# Mutating an antibody against a Clostridia Immunity protein 63 domain-containing protein

Target: MISFKQNEYNKILNEINKKLSTCGYTIDDLFFHHLHFDIKFTDPFGVYIAIEKQSYIVYYLNIHGVENKETFSTREELIFQIIWDGVVNYTLQTYKNNYRKAALDLLRKIDINYYNRIVSRKSLSL

Starting antibody Fv, with sequentially numbered heavy (HC) and light (LC) chains: VH: QVQLVQSGAEVAKPGTSVKLSCKASGYTFTDYFIQWVKQRPGQGLEWIGTILPQTGYRGYAQKFQGKATLTADKSSKTVYMHLSSLASEDSAVYYCARSGLLEDDSFDYWGQGTSVTVSS VL: DIVMTQSHLSMSTSLGDPVSITCKASQDISDELAWYQQKPGQSPRRLIYSASNRAIGVPDRFTGSGAGTDFTFTISSVQAEDLAVYYCQQYNDLLTTFGGGTKLEIK

Predicted complex (target, then binder):
Amino acid sequence: MISFKQNEYNKILNEINKKLSTCGYTIDDLFFHHLHFDIKFTDPFGVYIAIEKQSYIVYYLNIHGVENKETFSTREELIFQIIWDGVVNYTLQTYKNNYRKAALDLLRKIDINYYNRIVSRKSLSL
Amino acid sequence: QVQLVQSGAEVAKPGTSVKLSCKASGYTFTDYFIQWVKQRPGQGLEWIGTILPQTGYRGYAQKFQGKATLTADKSSKTVYMHLSSLASEDSAVYYCARSGLLEDDSFDYWGQGTSVTVSS
Amino acid sequence: DIVMTQSHLSMSTSLGDPVSITCKASQDISDELAWYQQKPGQSPRRLIYSASNRAIGVPDRFTGSGAGTDFTFTISSVQAEDLAVYYCQQYNDLLTTFGGGTKLEIK
């Protein structure tokens, strides 16, 4: 019997990898195997997706423990943030002097609506 | 309006540590790098390192690896720089500055600077 | 690391005269170069980015040019408030570096 949390983790992982499959990536590719589920904080460089009560939470670790925590009310918003985090993380480490263009190009191939959201944020931050 | 407000002056003894802060406002904190720059009295600008609050990405100049540690608190929109094992050469003004993830990587806004004095 | 060299540590000029400050990169950095002004007792201020783009609010007398390894910053008509140290910076690499600075003295 799969628990409610494990069923939700499976849904999150499956939806992310479905979106990434159009580009031949998995979420592990984007995070260099540092993305995890649940709260067993064994990776000091880890990003952990957890479900607590009725909220989706992302924990960002460093060697001293939880550095940051971010809460999302919906699975859709969590997935958007995780994909964008992964794209940025991957391209910063892969494309030194072209990472910005590479990040936007990759996001557009993954999900045009995500790309449009990021581009419109750039306009608004002016 | 974009602002970076830095913590107040520090006076510290050799061998101790100090934690400097840089509080951001007026923009989406997680969409920009925060850069740190050292300037000794009468000297030029020396890049220390960068942090991207969105992902926790950190990069340091080789000279500052082990000396400086950058962290970010997304909820307070604040970046911290920890300087360890302070020595006289660490006496300087330390600036934070912003650069764009989605834009040009130059430093478009600067904090007012924090003076650190390491007294012998 | 990419070394940025400003060949003149200081320059002296008269009000109203043009001045040019040079910056040389140890390798090709395309146009990924910025110029900063630091007045006495103040934080640095970005004047130019992408080698030739003026930042918002920067007067027309400040211009930048160059690409590759050789870059020039020009003040077309020096004014009293231009007393400052001018720094170039490459950001072609995430490991960014500054030039040593050029102090502009007026008179």
């Amino acid at each position: 019997m799969i628990s409610f949390k494990q069923n939700e983790y499976n849904k999150i992982l499956n939806e992310i990898n479905k979106k990434l499959s159009t580009c031949g990536y998995t979420i592990d590719d984007l995070f260099f195997h540092h993305l995890h589920f649940d709260i067993k904080f064994t990776d000091p460089f880890g990003v952990y997706i957890a479900i607590e009560k009725q909220s989706y939470i992302v924990y960002y670790l460093n060697i001293h423990g939880v550095e940051n925590k971010e809460t999302f009310s919906t699975r859709e918003e969590l997935i958007f943030q995780i994909i964008w985090d992964g794209v940025v993380n991957y391209t910063l480490q892969t494309y030194k002097n072209n990472y910005r263009k590479a990040a936007l190009d990759l996001l557009r191939k993954i999900d045009i609506n995500y790309y449009n959201r990021i581009v419109s944020r750039k306009s608004l931050s002016l | 309006q974009v602002q970076l407000v830095q913590s107040g002056a520090e006076v510290a003894k050799p061998g101790t540590s100090v934690k400097l802060s840089c509080k951001a406002s007026g923009y989406t904190f997680t969409d920009y790098f925060i850069q740190w720059v050292k300037q000794r009295p009468g000297q030029g600008l020396e890049w220390i390192g960068t942090i991207l609050p969105q992902t926790g990405y950190r990069g340091y100049a080789q000279k500052f690896q082990g000396k400086a540690t950058l962290t970010a608190d997304k909820s307070s929109k604040t970046v911290y720089m920890h300087l360890s094992s302070l020595a006289s050469e660490d006496s300087a003004v330390y600036y934070c500055a912003r650069s764009g993830l989605l834009e040009d990587d130059s430093f478009d806004y600067w904090g007012q600077g924090t003076s650190v004095t390491v007294s012998s | 690391d990419i070394v940025m060299t400003q060949s003149h540590l200081s320059m002296s000029t008269s009000l109203g005269d043009p001045v040019s400050i040079t910056c040389k990169a140890s390798q090709d950095i395309s146009d990924e170069l910025a110029w900063y002004q630091q007045k006495p007792g103040q934080s640095p201020r970005r004047l130019i980015y992408s080698a030739s783009n003026r930042a918002i609010g920067v007067p027309d007398r400040f211009t930048g040019s160059g690409a590759g390894t050789d870059f020039t910053f020009t003040i077309s008509s020096v004014q009293a408030e231009d007393l400052a140290v001018y720094y170039c910076q490459q950001y072609n690499d995430l490991l960014t570096t500054f030039g040593g600075g050029t102090k502009l003295e007026i008179k």

All structures and changes in binding here are computed predictions, unconfirmed by experiment.

## LC L94K

What happens when lysine replaces this CDR-L3 leucine?

Result: The mutant comes out ahead in the prediction and becomes the baseline. LC Leu94 rests against the target's Tyr99, whereas LC Lys94 hydrogen-bonds to the backbone of target Leu92, Tyr95 and Lys96. Neighbouring LC Asp93 gains a salt bridge to Lys96. These polar links apparently outweigh the lost packing, including that of HC Leu101 on Tyr99.

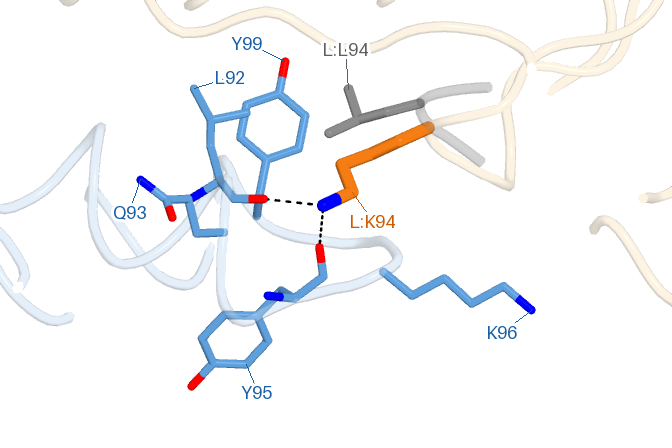
LC L94K near target Leu92, Tyr95, Lys96 and Tyr99, with the old side chain gray, the new one orange and target residues blue. Here and below, any dashes link polar atoms that lie close in one sampled model; the text goes by what most predictions agree on, which may be fewer bonds.

## HC Y57I

How does isoleucine compare with tyrosine in CDR-H2?

Result: The prediction puts it behind the baseline. HC Ile57 keeps the tyrosine's contact with target Leu92 and adds Asn89, but HC Gly100 loses its backbone hydrogen bond to target Arg100. The smaller, branched side chain may seat the antibody differently against this helix.

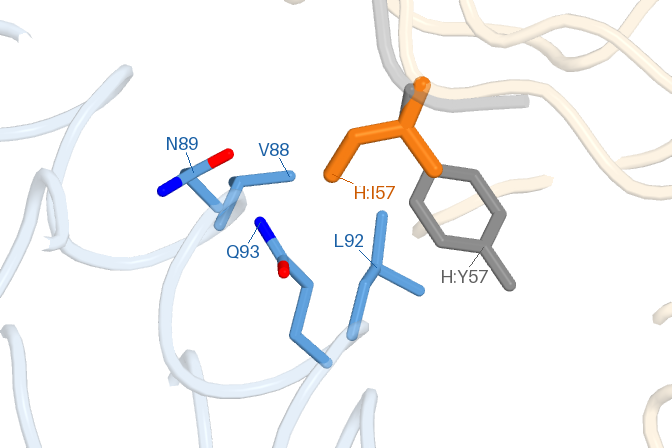
HC Y57I beside target Asn89 and Leu92.

## HC T55G

What follows from removing a CDR-H2 side chain altogether?

Result: This mutant comes out ahead in the prediction and is carried forward. HC Thr55 lies against target Asp85 and Val88, while glycine only grazes Tyr60 and Asp85. However, HC Gln54 gains hydrogen bonds to target Tyr60 and Glu70, suggesting that glycine gives the loop room or flexibility to place its neighbour better.

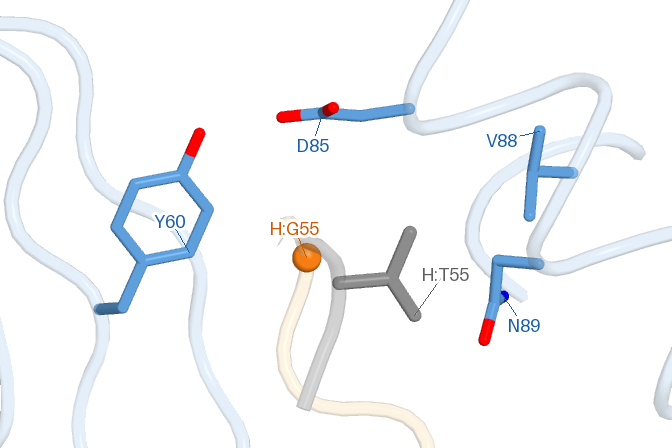
HC T55G with target Tyr60, Asp85 and Val88.

## LC K94L

How does the original CDR-L3 leucine fare alongside HC Gly55?

Result: It falls behind in the prediction, so lysine stays. Leucine nestles against target Leu92 and Tyr99, but the lysine's backbone hydrogen bonds disappear, as does the salt bridge from LC Asp93 to target Lys96. In both backgrounds, polar links to this target loop seem worth more than hydrophobic contact.

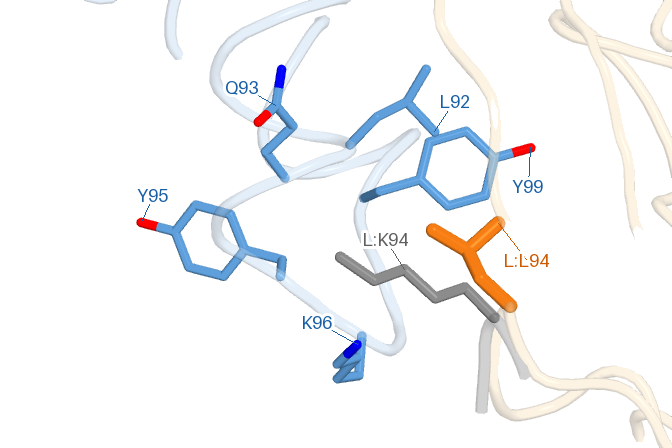
LC K94L near target Leu92, Tyr95, Lys96 and Tyr99.

## HC D105T

Can threonine stand in for this CDR-H3 aspartate?

Result: The baseline stays ahead in the prediction. HC Asp105 hydrogen-bonds to target Tyr99 and forms a salt bridge with Arg100; neutral threonine hardly reaches either. The backbone hydrogen bonds from HC Gly100 and HC Leu101 to Arg100 also vanish, so the carboxylate probably holds the arginine in place for the whole loop.

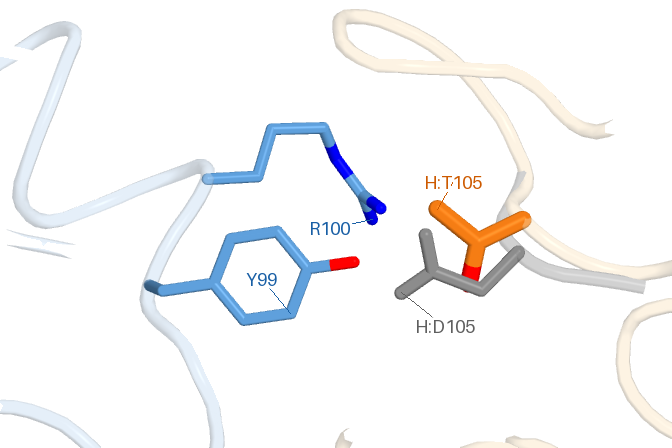
HC D105T facing target Tyr99 and Arg100.

## HC L52F

What does an aromatic ring do in place of this CDR-H2 leucine?

Result: The mutant lands far behind in the prediction. HC Leu52 only brushes target Val88 and Leu92, and phenylalanine presses more closely on Val88. Yet HC Gln54 loses its hydrogen bonds to target Tyr60 and Glu70, and HC Gly100 its bond to Arg100. The ring's bulk may disturb the surrounding loops.

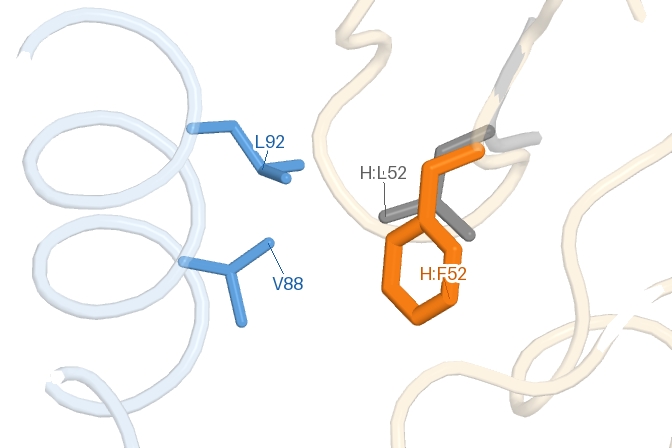
HC L52F next to target Val88 and Leu92.

## HC D31L

How does swapping aspartate for leucine in CDR-H1 turn out?

Result: Leucine comes out behind in the prediction. HC Asp31 forms a salt bridge with target Arg121, which leucine scarcely contacts. A hydrocarbon side chain offers neither charge nor hydrogen bonds to the arginine's tip, a likely reason for the decline.

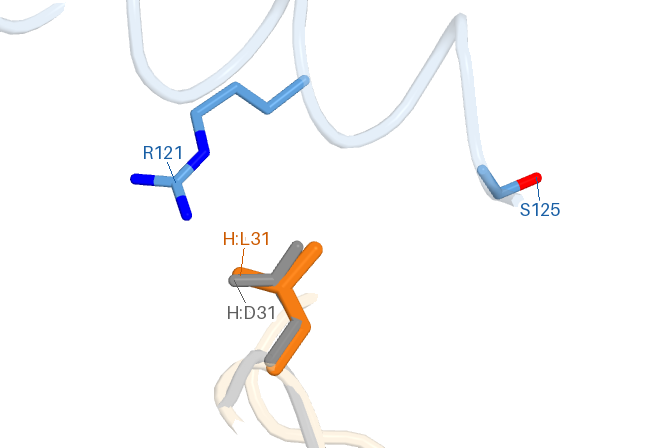
HC D31L near target Arg121 and Ser125.

## HC G56M

What happens when a CDR-H2 glycine becomes methionine?

Result: The prediction places this mutant ahead, making it the new baseline. HC Gly56 has no lasting contact with the target, whereas methionine reaches target Phe31, His34, Val47 and Asn89. Its long, flexible side chain appears to fill a largely hydrophobic pocket, outweighing the lost contact between HC Leu101 and target Val88.

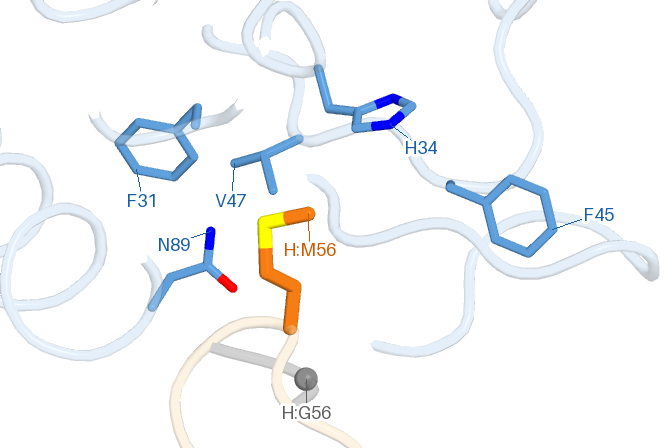
HC G56M among target Phe31, His34, Phe45, Val47 and Asn89.

## HC L52D

How does a negative charge fare at this CDR-H2 position?

Result: It comes out far behind in the prediction. Aspartate, like leucine, merely skims target Val88, and it finds no charged partner. HC Gln54 loses its hydrogen bond to target Tyr60, and HC Tyr57 its contact with Gln93. A carboxylate in these nonpolar surroundings may unsettle the loop.

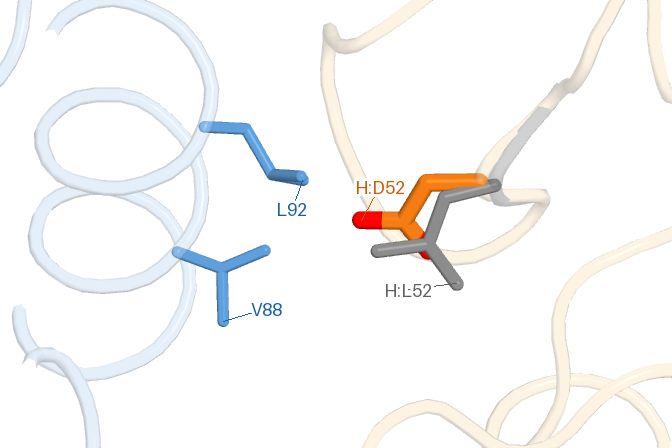
HC L52D next to target Val88 and Leu92.

## HC L52A

And what if the same leucine shrinks to alanine?

Result: This mutant also trails far behind in the prediction. Alanine makes only a glancing contact with target Leu92, while HC Gln54 gains Trp84 but loses its Tyr60 hydrogen bond and its packing on Gln81 and Asp85. Larger, charged and smaller replacements all break that bond, suggesting that leucine supports the shape of CDR-H2 despite touching the target so lightly.

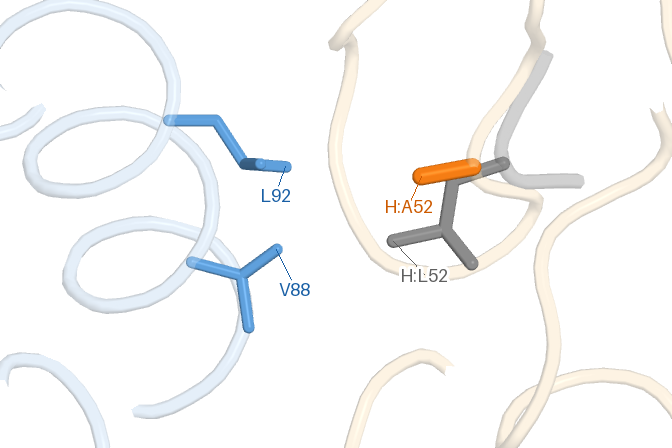
HC L52A next to target Val88 and Leu92.

## HC D31Q

What does glutamine do in place of the CDR-H1 aspartate?

Result: The mutant draws about level in the prediction, and the baseline is kept. Glutamine gives up the salt bridge but lies against target Arg121. Since leucine does worse here, a polar side chain that stays with the arginine may be enough, even without a charge.

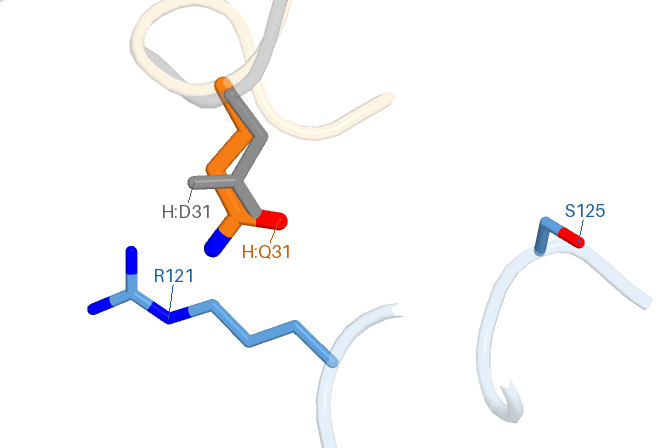
HC D31Q near target Arg121 and Ser125.

## HC F33Y

What difference does one added hydroxyl make in CDR-H1?

Result: Tyrosine finishes behind in the prediction. HC Phe33 sits against target Leu92 and Tyr99, but tyrosine keeps only Leu92. HC Asp105 also stops packing on Tyr99, although LC Lys94 starts to. The hydroxyl may crowd a spot that suits a plain ring.

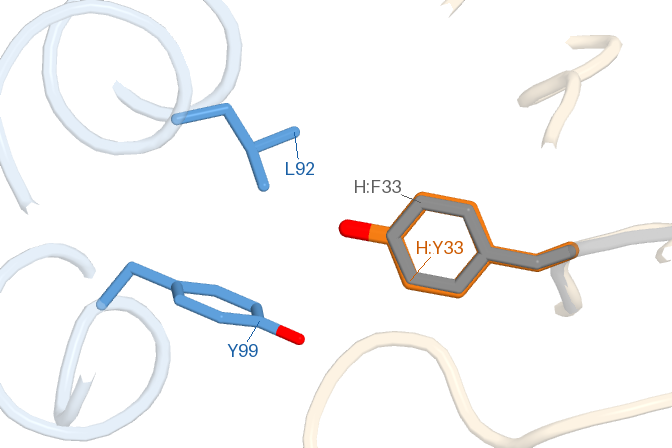
HC F33Y beside target Leu92 and Tyr99.

## HC L101E

How does glutamate compare with this CDR-H3 leucine?

Result: The prediction leaves it far behind. HC Leu101 hydrogen-bonds through its backbone to target Arg100. Glutamate might seem a natural partner for arginine, yet it holds no stable target contact, and the antibody shifts position, costing HC Gln54 its bond to target Tyr60. Leucine lies against target Val88 and Tyr99 in the starting design, so this site may be too hydrophobic for a charge.

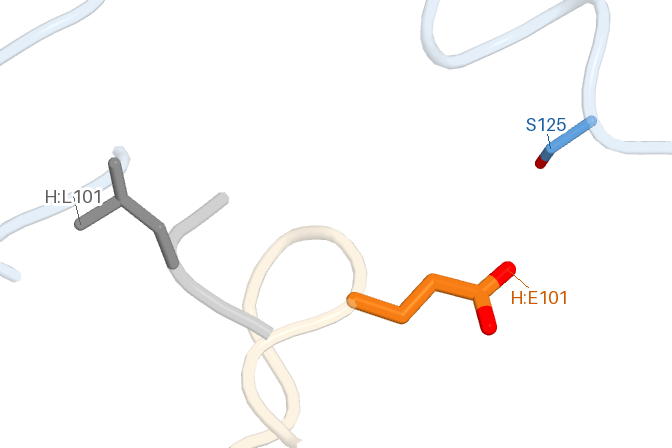
HC L101E with target Ser125, the old binder overlaid on the new pose.

## LC N92K

What comes of exchanging asparagine for lysine in CDR-L3?

Result: Neither is clearly ahead in the prediction, so the baseline stands. Both side chains only skirt target Lys96 and Asn97, with lysine also nearing Asn98. HC Leu101 picks up a contact with target Trp84, to no evident benefit. LC position 92 seems too peripheral for this mutation to matter.

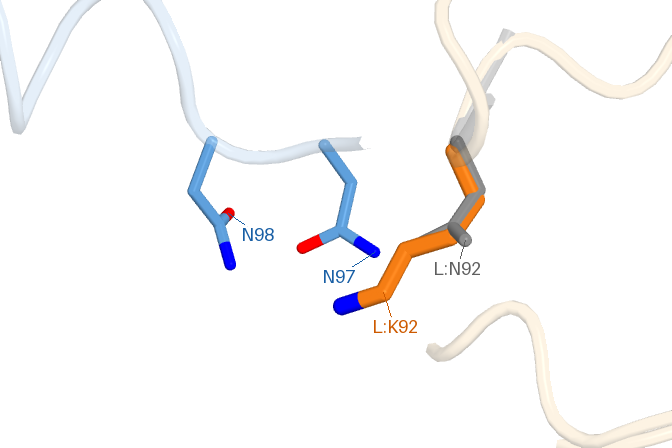
LC N92K near target Asn97 and Asn98.

## What the target wants from a binder

The best design carries LC L94K, HC T55G and HC G56M. It comes out far ahead of the start in the prediction, with a confidently modelled interface.

Its sequence: VH: QVQLVQSGAEVAKPGTSVKLSCKASGYTFTDYFIQWVKQRPGQGLEWIGTILPQGMYRGYAQKFQGKATLTADKSSKTVYMHLSSLASEDSAVYYCARSGLLEDDSFDYWGQGTSVTVSS VL: DIVMTQSHLSMSTSLGDPVSITCKASQDISDELAWYQQKPGQSPRRLIYSASNRAIGVPDRFTGSGAGTDFTFTISSVQAEDLAVYYCQQYNDKLTTFGGGTKLEIK

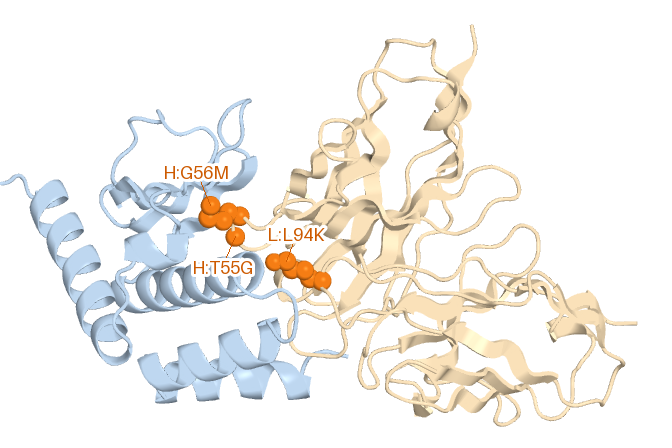
The whole final complex, target pale blue and binder pale orange, with side chains that differ from the start as orange spheres.

In CDR-H2, the predictions favor methionine at HC 56 for the pocket at target Phe31, His34 and Val47, and glycine at HC 55, which seems to let HC Gln54 reach Tyr60 and Glu70. Around target Leu92 and Tyr99, they favor the rings of HC Phe33 and HC Tyr57.

They also favor polar partners for the target's basic residues: HC Asp105 for Arg100, aspartate or glutamine at HC 31 for Arg121, and LC Lys94 with LC Asp93 for the loop around Lys96. Other contacts remain untested by mutation, including HC Leu102 against target Trp84, Ile118 and Lys122, and the salt bridges from HC Arg58 and HC Lys74 to target Glu67 and Glu70.

The predictions argue against leucine at HC 31 or LC 94, a hydroxyl on HC Phe33, isoleucine at HC 57 and threonine at HC 105. Above all, they favor keeping HC Leu52 and HC Leu101: neither side chain makes much direct contact in the best design, yet every replacement tried carries a large predicted cost.